The target is a eukaryotic protein containing an Fe(2+) 2OG dioxygenase domain of the prolyl 4-hydroxylase alpha subunit type. Its site combines an exposed strand edge with a neighbouring, largely hydrophobic helical surface.

Target sequence: MGPHLRGVVHAMQSPPFLAFLEALTGISPLIVDPTLFGAGLHQILRNGSLQIHADFNSHRQLRLERRVNVFLFLNHDWDDAWGGELELWNRPMTQCEARIAPVRNRLVVFSSTDYSYHGHADPLACPPHRSRRSIAMYYYTRDRPQWEM

Starting minibinder, 93 residues: DIEFVIRTKNGIILRFTYDPEAPNAFRIQVEDEDDDEDDVEILLNIIFRIGEAFDKLAKEEGEELESLSPPEFLKKLAKEIAKVFDEEFEEEE

Computed backbone of the complex, before any changes:
């Protein structure tokens, strides 16, 4: 990860940004996992896909519950024909409620409670020298005894 | 969709998009009209400014922020961000 992207990840952990997420989502107080488990730069290559899935909502070692997800997409000149839209599905998995193209400088914020399942089902049809790149950041609340999300 | 657009003097455009069919999936688009190589630094500055605008709103509005619907909140935040950048604010539907 280059020095500029580390700066962005650092800013996404800052108290003002957390306050923004808290106000936007109504979920507080938000905590950043200091280990950044599962977070950071992600890359999916041509013919790759990510089946619609639910992330593990608990960080068992730290007793944290994942509540807010933030994805920042990094892909310049992304063609709609290449696919790769982020799909956000409702909890029963009966409806895809948002399909969001992974274009450069697009920030998407969603709660794990409302959109329990996400991914992009179809293989990417981008050229061999292109990929779908994003920064994923996860935000938690402390010590939830209940495991449903 | 409801969009709130801020155009900065440096050629950066911020688009806040609210979709009433997916109300908890918020989208913020940053566009660089000048195709500047410093896009990451500009994005970092914008992230800090969003937080700064929220801190200012929280001090001024207090508990009233908690009663706002998501689009009302986004509109107030976008207006405050525009003031922080000393730029124009637009609302599109």
């Amino acid at each position: 990860m280059g020095p500029h992207l580390r700066g962005v990840v650092h800013a996404m952990q800052s108290p003002p940004f957390l306050a923004f997420l808290e106000a936007l989502t109504g979920i507080s107080p938000l905590i950043v996992d200091p280990t950044l488990f599962g977070a950071g730069l992600h890359q999916i290559l041509r013919n790759g896909s990510l089946q619609i899935h639910a992330d593990f909502n608990s960080h068992r070692q730290l007793r944290l519950e994942r509540r807010v997800n933030v994805f920042l997409f990094l892909n310049h000149d992304w063609d709609d024909a290449w696919g790769g839209e982020l799909e956000l599905w409702n909890r029963p998995m009966t409806q895809c409620e948002a399909r969001i193209a992974p274009v450069r400088n697009r920030l998407v914020v969603f709660s794990s409670t409302d959109y329990s399942y996400h991914g992009h089902a179809d293989p990417l049809a981008c050229p061999p020298h292109r990929s779908r790149r994003s920064i994923a950041m996860y935000y938690y609340t402390r010590d939830r005894p209940q495991w449903e999300m | 969709d409801i969009e709130f657009v801020i155009r900065t003097k440096n050629g950066i455009i911020l688009r806040f998009t609210y979709d009433p069919e997916a109300p908890n999936a918020f989208r913020i688009q940053v566009e660089d009209e000048d195709d500047d190589e410093d896009d990451v630094e500009i994005l970092l500055n914008i992230i800090f400014r969003i937080g700064e605008a929220f801190d200012k709103l929280a001090k001024e509005e207090g508990e009233e922020l908690e009663s706002l619907s998501p689009p009302e909140f986004l509109k107030k935040l976008a207006k405050e961000i525009a003031k922080v950048f000393d730029e124009e604010f637009e609302e599109e539907e």

The binder's third strand pairs with the target's backbone at Asn105, Leu107 and Val109, while its first and third helices cover the surface alongside. All structures and binding outcomes here are computed, not measured. Each round mutates the best design so far, called the reference.

Problem: Does the I28Y, L77F variant bind better or worse than the starting design?

Solution: Worse; predicted binding drops. Binder Ile28 and Leu77 both rest against target Phe20, and Ile28 also pairs with target Leu107. The variant cannot be placed reliably. Two larger rings may crowd this shared spot, though neither can be blamed alone.

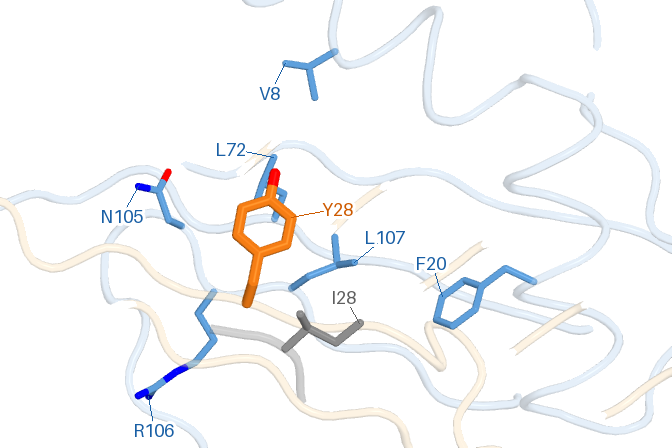
I28Y laid onto the earlier pose, with the old side chain gray, the new one orange and target residues, including Phe20 and Leu107, blue. Here and below, any dashes link polar atoms that lie close in one sampled model; the discussion ignores those that don't recur across predictions.

Problem: How would F26Y with E52Q compare with the reference?

Solution: About the same, by prediction, so neither is kept. Like the phenylalanine, binder Tyr26 touches target Leu24 and Val109 and holds the backbone hydrogen bond to Val109, so the hydroxyl seems to add little. Binder position 52 makes no lasting contact either way.

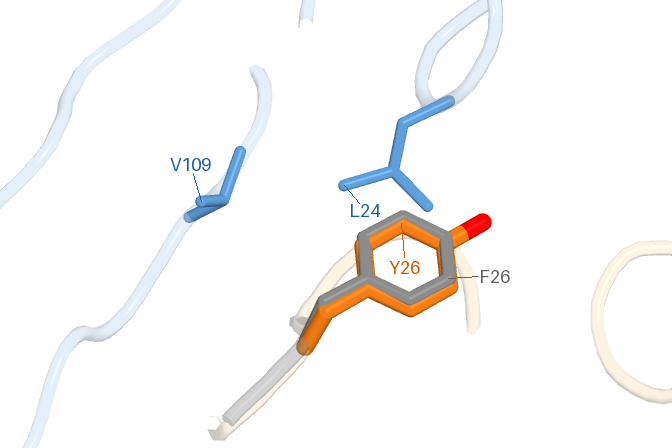
F26Y beside target Leu24 and Val109.

Problem: How does binding shift, if at all, with E21Y and I47V?

Solution: Predicted binding holds roughly steady, and the reference stays. Binder position 21 loses only a glancing touch on target Glu97. The shorter binder Val47 keeps target Phe17 and trades Ala11 for Met12, plausibly an even hydrophobic exchange.

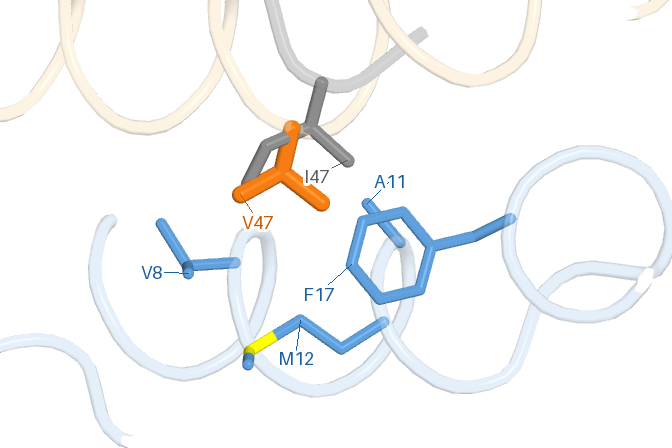
I47V among target Val8, Ala11, Met12 and Phe17.

Problem: Is the combination of N24S, V30R and L77F deleterious or advantageous?

Solution: It is predicted to be severely deleterious. In the reference, binder Asn24 hydrogen-bonds to target Asp114, Val30 pairs with target Asn105, and Leu77 meets target Phe20. No dependable pose emerges to reveal the cause. L77F also features in the first round, making it a suspect without isolating it.

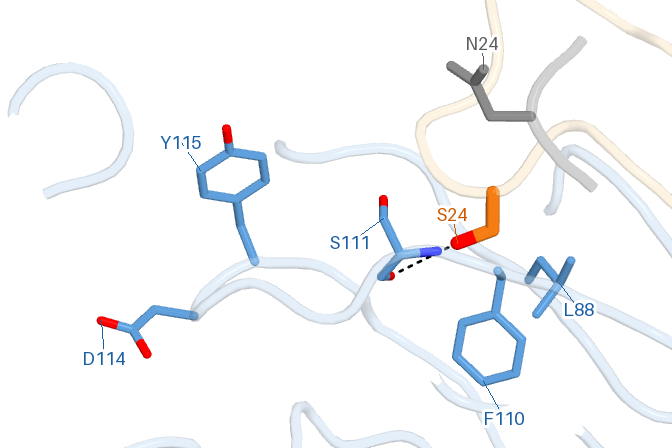
N24S near target Ser111, Asp114 and Tyr115.

Problem: Would a variant with Q29D, D35P and L43F be preferred over the reference?

Solution: Yes, it is predicted to bind better and becomes the reference. Binder Asp29 replaces the glutamine's hydrogen bonds to target Arg104 and Arg106 with a salt bridge to Arg106. Binder Phe43 keeps the leucine's contact with target Leu72 and also reaches Asn105 and Leu107. Binder position 35 still only grazes target Arg104. Charge pairing and fuller packing could both contribute.

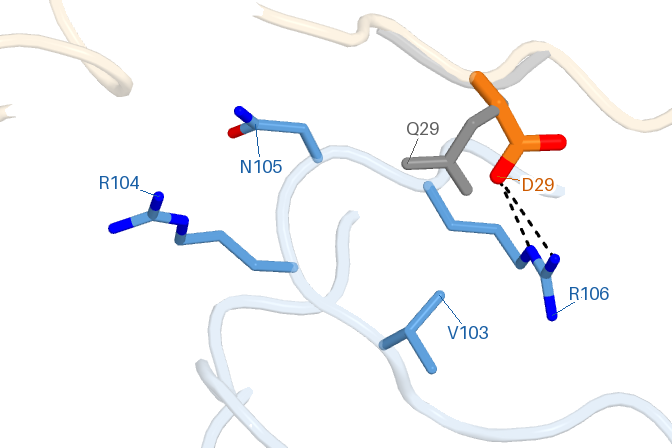
Q29D beside target Arg104, Asn105 and Arg106.

Problem: Would leaving the A25E, F43E, F54Y variant off a test panel mean missing a better binder?

Solution: No, predicted binding declines sharply. In the reference, binder Ala25 lies against target Tyr115, Phe43 against target Leu72, Asn105 and Leu107, and Phe54 against target Ala19, Phe20 and Ala23. The variant finds no convincing placement, perhaps because charges now occupy positions used for nonpolar packing.

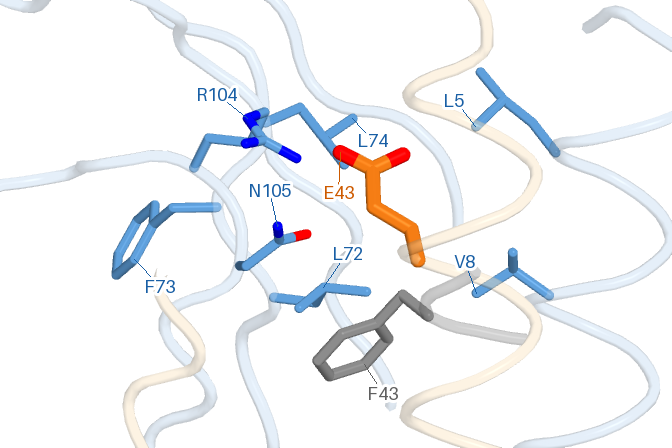
F43E near target Val8, Leu72, Leu74 and Asn105.

Problem: Suppose I order the N24H, I47L variant. Should I expect better or worse binding?

Solution: Neither; the prediction is about the same, and the reference stands. Binder His24 reproduces the asparagine's hydrogen bonds to target Ser111 and Asp114. Binder Leu47 gives up target Ala11 and Met12 but retains Phe17, the contact common to isoleucine, valine and leucine here.

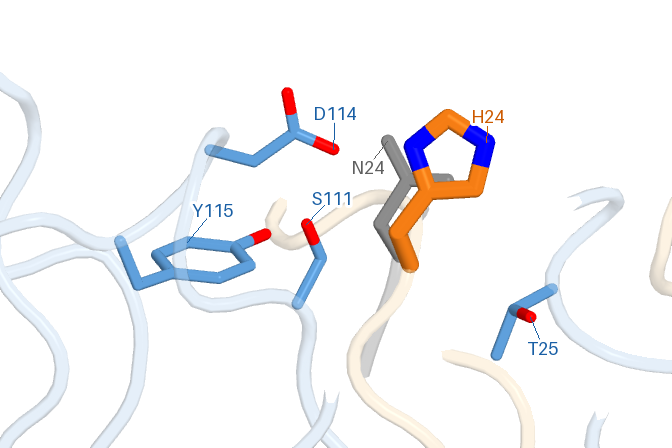
N24H alongside target Ser111, Asp114 and Tyr115.

Problem: Would F43E alone bind better or worse than the reference?

Solution: Far worse, as modelled. The binder loses the ring that covers target Leu72, Asn105 and Leu107, and no trustworthy pose remains. Burying a carboxylate between leucines would strip away its water without supplying a countercharge. This mutation could account for the earlier triple's result, leaving A25E and F54Y unjudged.

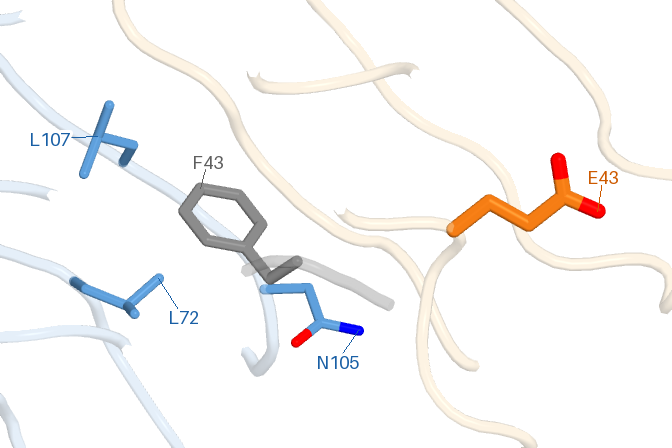
F43E laid onto the earlier pose, with target Leu72, Asn105 and Leu107.

Problem: Which way, if any, does binding shift with L44R and F54Y?

Solution: Predicted binding shifts upward, and both carry forward. Binder Arg44 lies on target Gly7 and Val8 as the leucine does, presumably using its hydrocarbon stem. Binder Tyr54 retains target Ala19, Phe20 and Ala23. Nearby, binder Val40 gains target Val8 while binder Glu41 leaves target His4. These small differences do not clearly explain the gain.

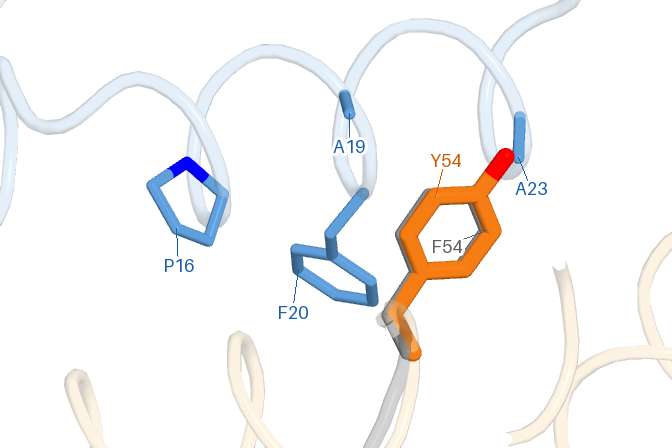
F54Y against target Pro16, Ala19, Phe20 and Ala23.

Problem: Is V40L deleterious or advantageous?

Solution: It is predicted to be advantageous and joins the reference. Binder Leu40 meets the same target residues as the valine: His4, Leu5 and Val8. With no new partner to credit, the likely explanation is that the longer side chain fills the space more snugly.

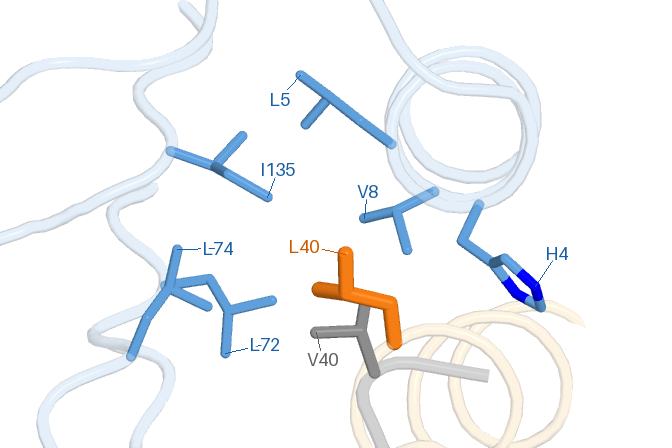
V40L among target His4, Leu5, Val8 and Ile135.

Problem: Would A22L with E41K be preferred for engaging the target?

Solution: No; predicted binding is about level, so the reference remains. Binder Leu22 firms up faint contacts with target Glu97 and Ala98, and binder Lys41 does likewise with target His4. However, binder Asp38 loses its hydrogen bond to that histidine, which may offset the added packing.

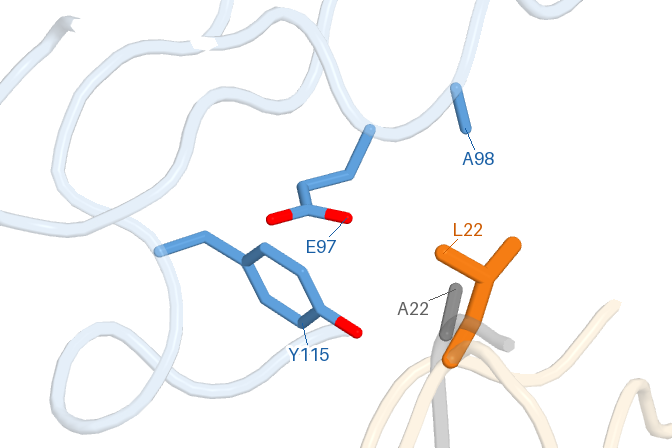
A22L near target Glu97, Ala98 and Tyr115.

Problem: If I skip the F26W, V30L variant, do I miss a better binder?

Solution: No, computed binding declines. Both mutations preserve their backbone hydrogen bonds, while binder Trp26 adds target Thr25 and binder Leu30 settles against target Asn105. Elsewhere, binder Asp39 loses its hydrogen bond to that asparagine, and binder Leu40 loses target Leu5. A bulkier strand may nudge the binder's first helix out of place.

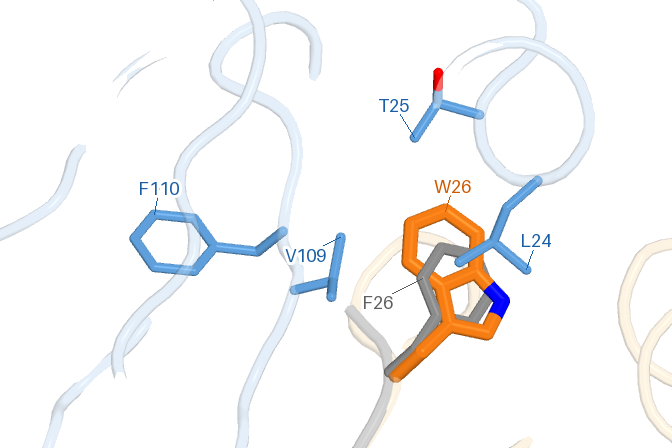
F26W beside target Leu24, Thr25 and Val109.

Problem: Does the A22V, F73W variant bind better or worse?

Solution: Worse; expected binding drops. Binder Val22 engages target Ala98 and Tyr115 more firmly than the alanine, and binder Trp73 keeps target Phe20, Ala23 and Leu24. Yet binder Phe26 stops packing against target Val109, and binder Leu74 leaves target Leu24. The larger ring may displace its neighbours, although it is not tested alone.

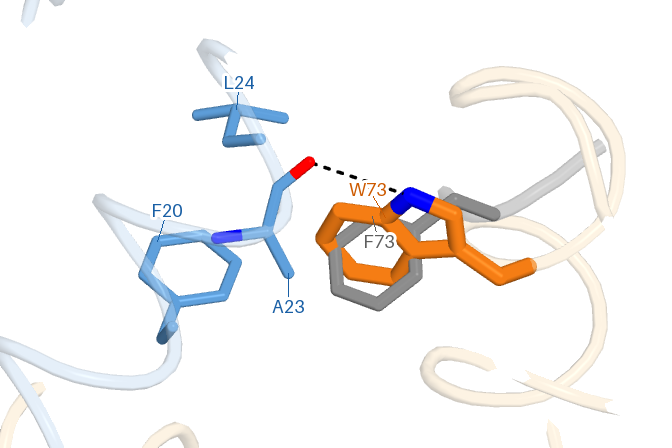
F73W against target Phe20, Ala23 and Leu24.

Problem: How would D29E with L40I fare against the reference?

Solution: Worse, according to the prediction. Binder Glu29 preserves the salt bridge to target Arg106, while binder Ile40 keeps target His4 and Val8 but swaps target Leu5 for target Leu74. Branching near the backbone, shared by isoleucine and valine, may fit less well here. The longer, more flexible acid could also carry a cost.

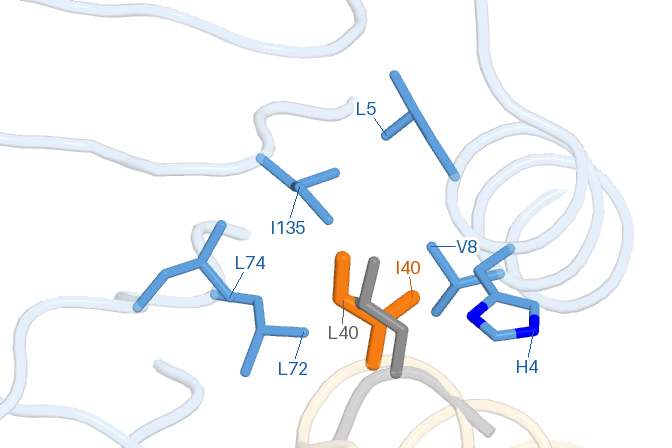
L40I among target His4, Leu5, Val8 and Leu74.

Problem: What shift in binding, if any, follows P23Y and Y54I?

Solution: Predicted binding shifts far downward. Where the proline only brushes target Tyr115, binder Tyr23 engages target Asn90, Glu97 and Tyr115. Meanwhile, binder Ile54 loses target Ala23, binder Asn24 stops packing against target Asp114, and binder Asp39 loses its hydrogen bond to target Asn105. Removing either the broad ring or the loop-stiffening proline might outweigh the new contacts.

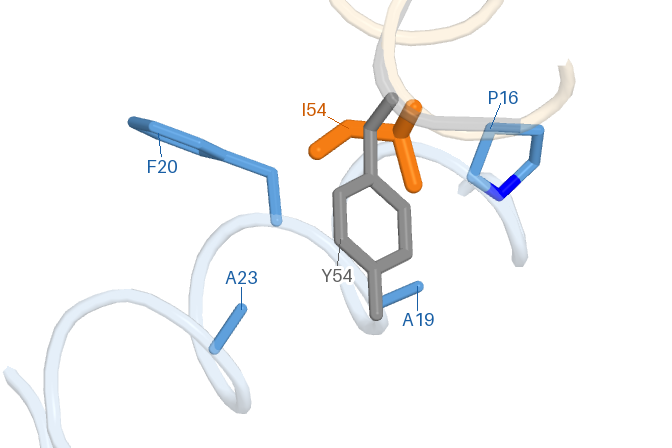
Y54I beside target Ala19, Phe20 and Ala23.

Problem: Is D19R with D39T deleterious or advantageous?

Solution: The pair is predicted to be advantageous and is kept. Binder Arg19 reaches target Glu97 and hydrogen-bonds to its backbone, whereas the aspartate has no stable contact. Binder Thr39 gives up a salt bridge to target Arg104 but keeps the hydrogen bond to target Asn105 and gains target Leu72 and Leu74, a setting that suits threonine's hydroxyl and methyl. Either mutation may drive the gain, which comes despite binder Asn24 letting go of target Asp114.

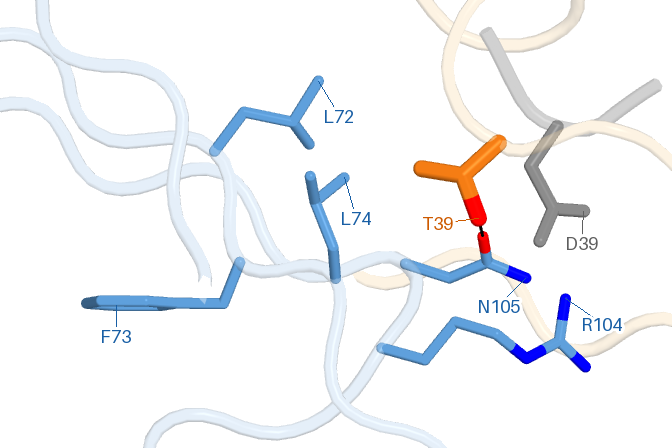
D39T near target Leu72, Leu74, Arg104 and Asn105.

This last variant is the best overall, with far better predicted binding than the start. It carries D19R, Q29D, D35P, D39T, V40L, L43F, L44R and F54Y.

Final sequence: DIEFVIRTKNGIILRFTYRPEAPNAFRIDVEDEDPDEDTLEIFRNIIFRIGEAYDKLAKEEGEELESLSPPEFLKKLAKEIAKVFDEEFEEEE

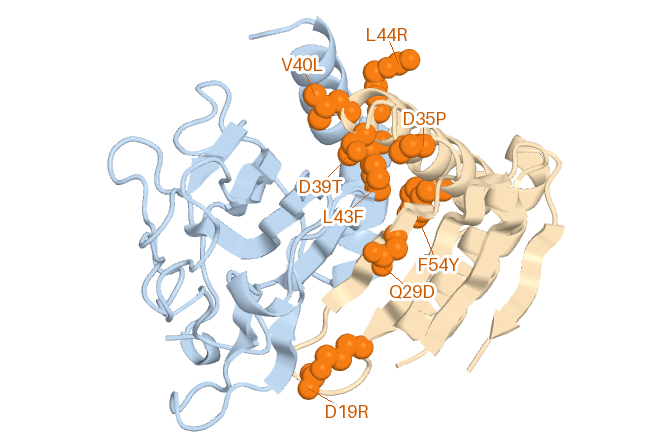
The final complex, with the target pale blue, the binder pale orange and side chains that differ from the start as orange spheres.

The predictions favor a binder that pairs with the target's strand edge through Phe26, Ile28 and Val30, with a short acid at binder position 29 facing target Arg106. On the binder's first helix, they favor leucine over valine at 40, a large hydrophobe at 43 and an aliphatic residue at 47, where the exact shape seems flexible. Binder Tyr54, Phe73 and Leu77 cover the patch around target Phe20. Threonine at binder position 39 and arginines at 19 and 44 also fit, though each is tested only in combination.

The clearest thing to avoid is a negative charge at binder position 43. With less certainty, since the mutations come in groups, the predictions disfavor much extra bulk at binder positions 26, 28, 30, 73 and 77, and replacing Pro23 along with the aromatic ring at 54.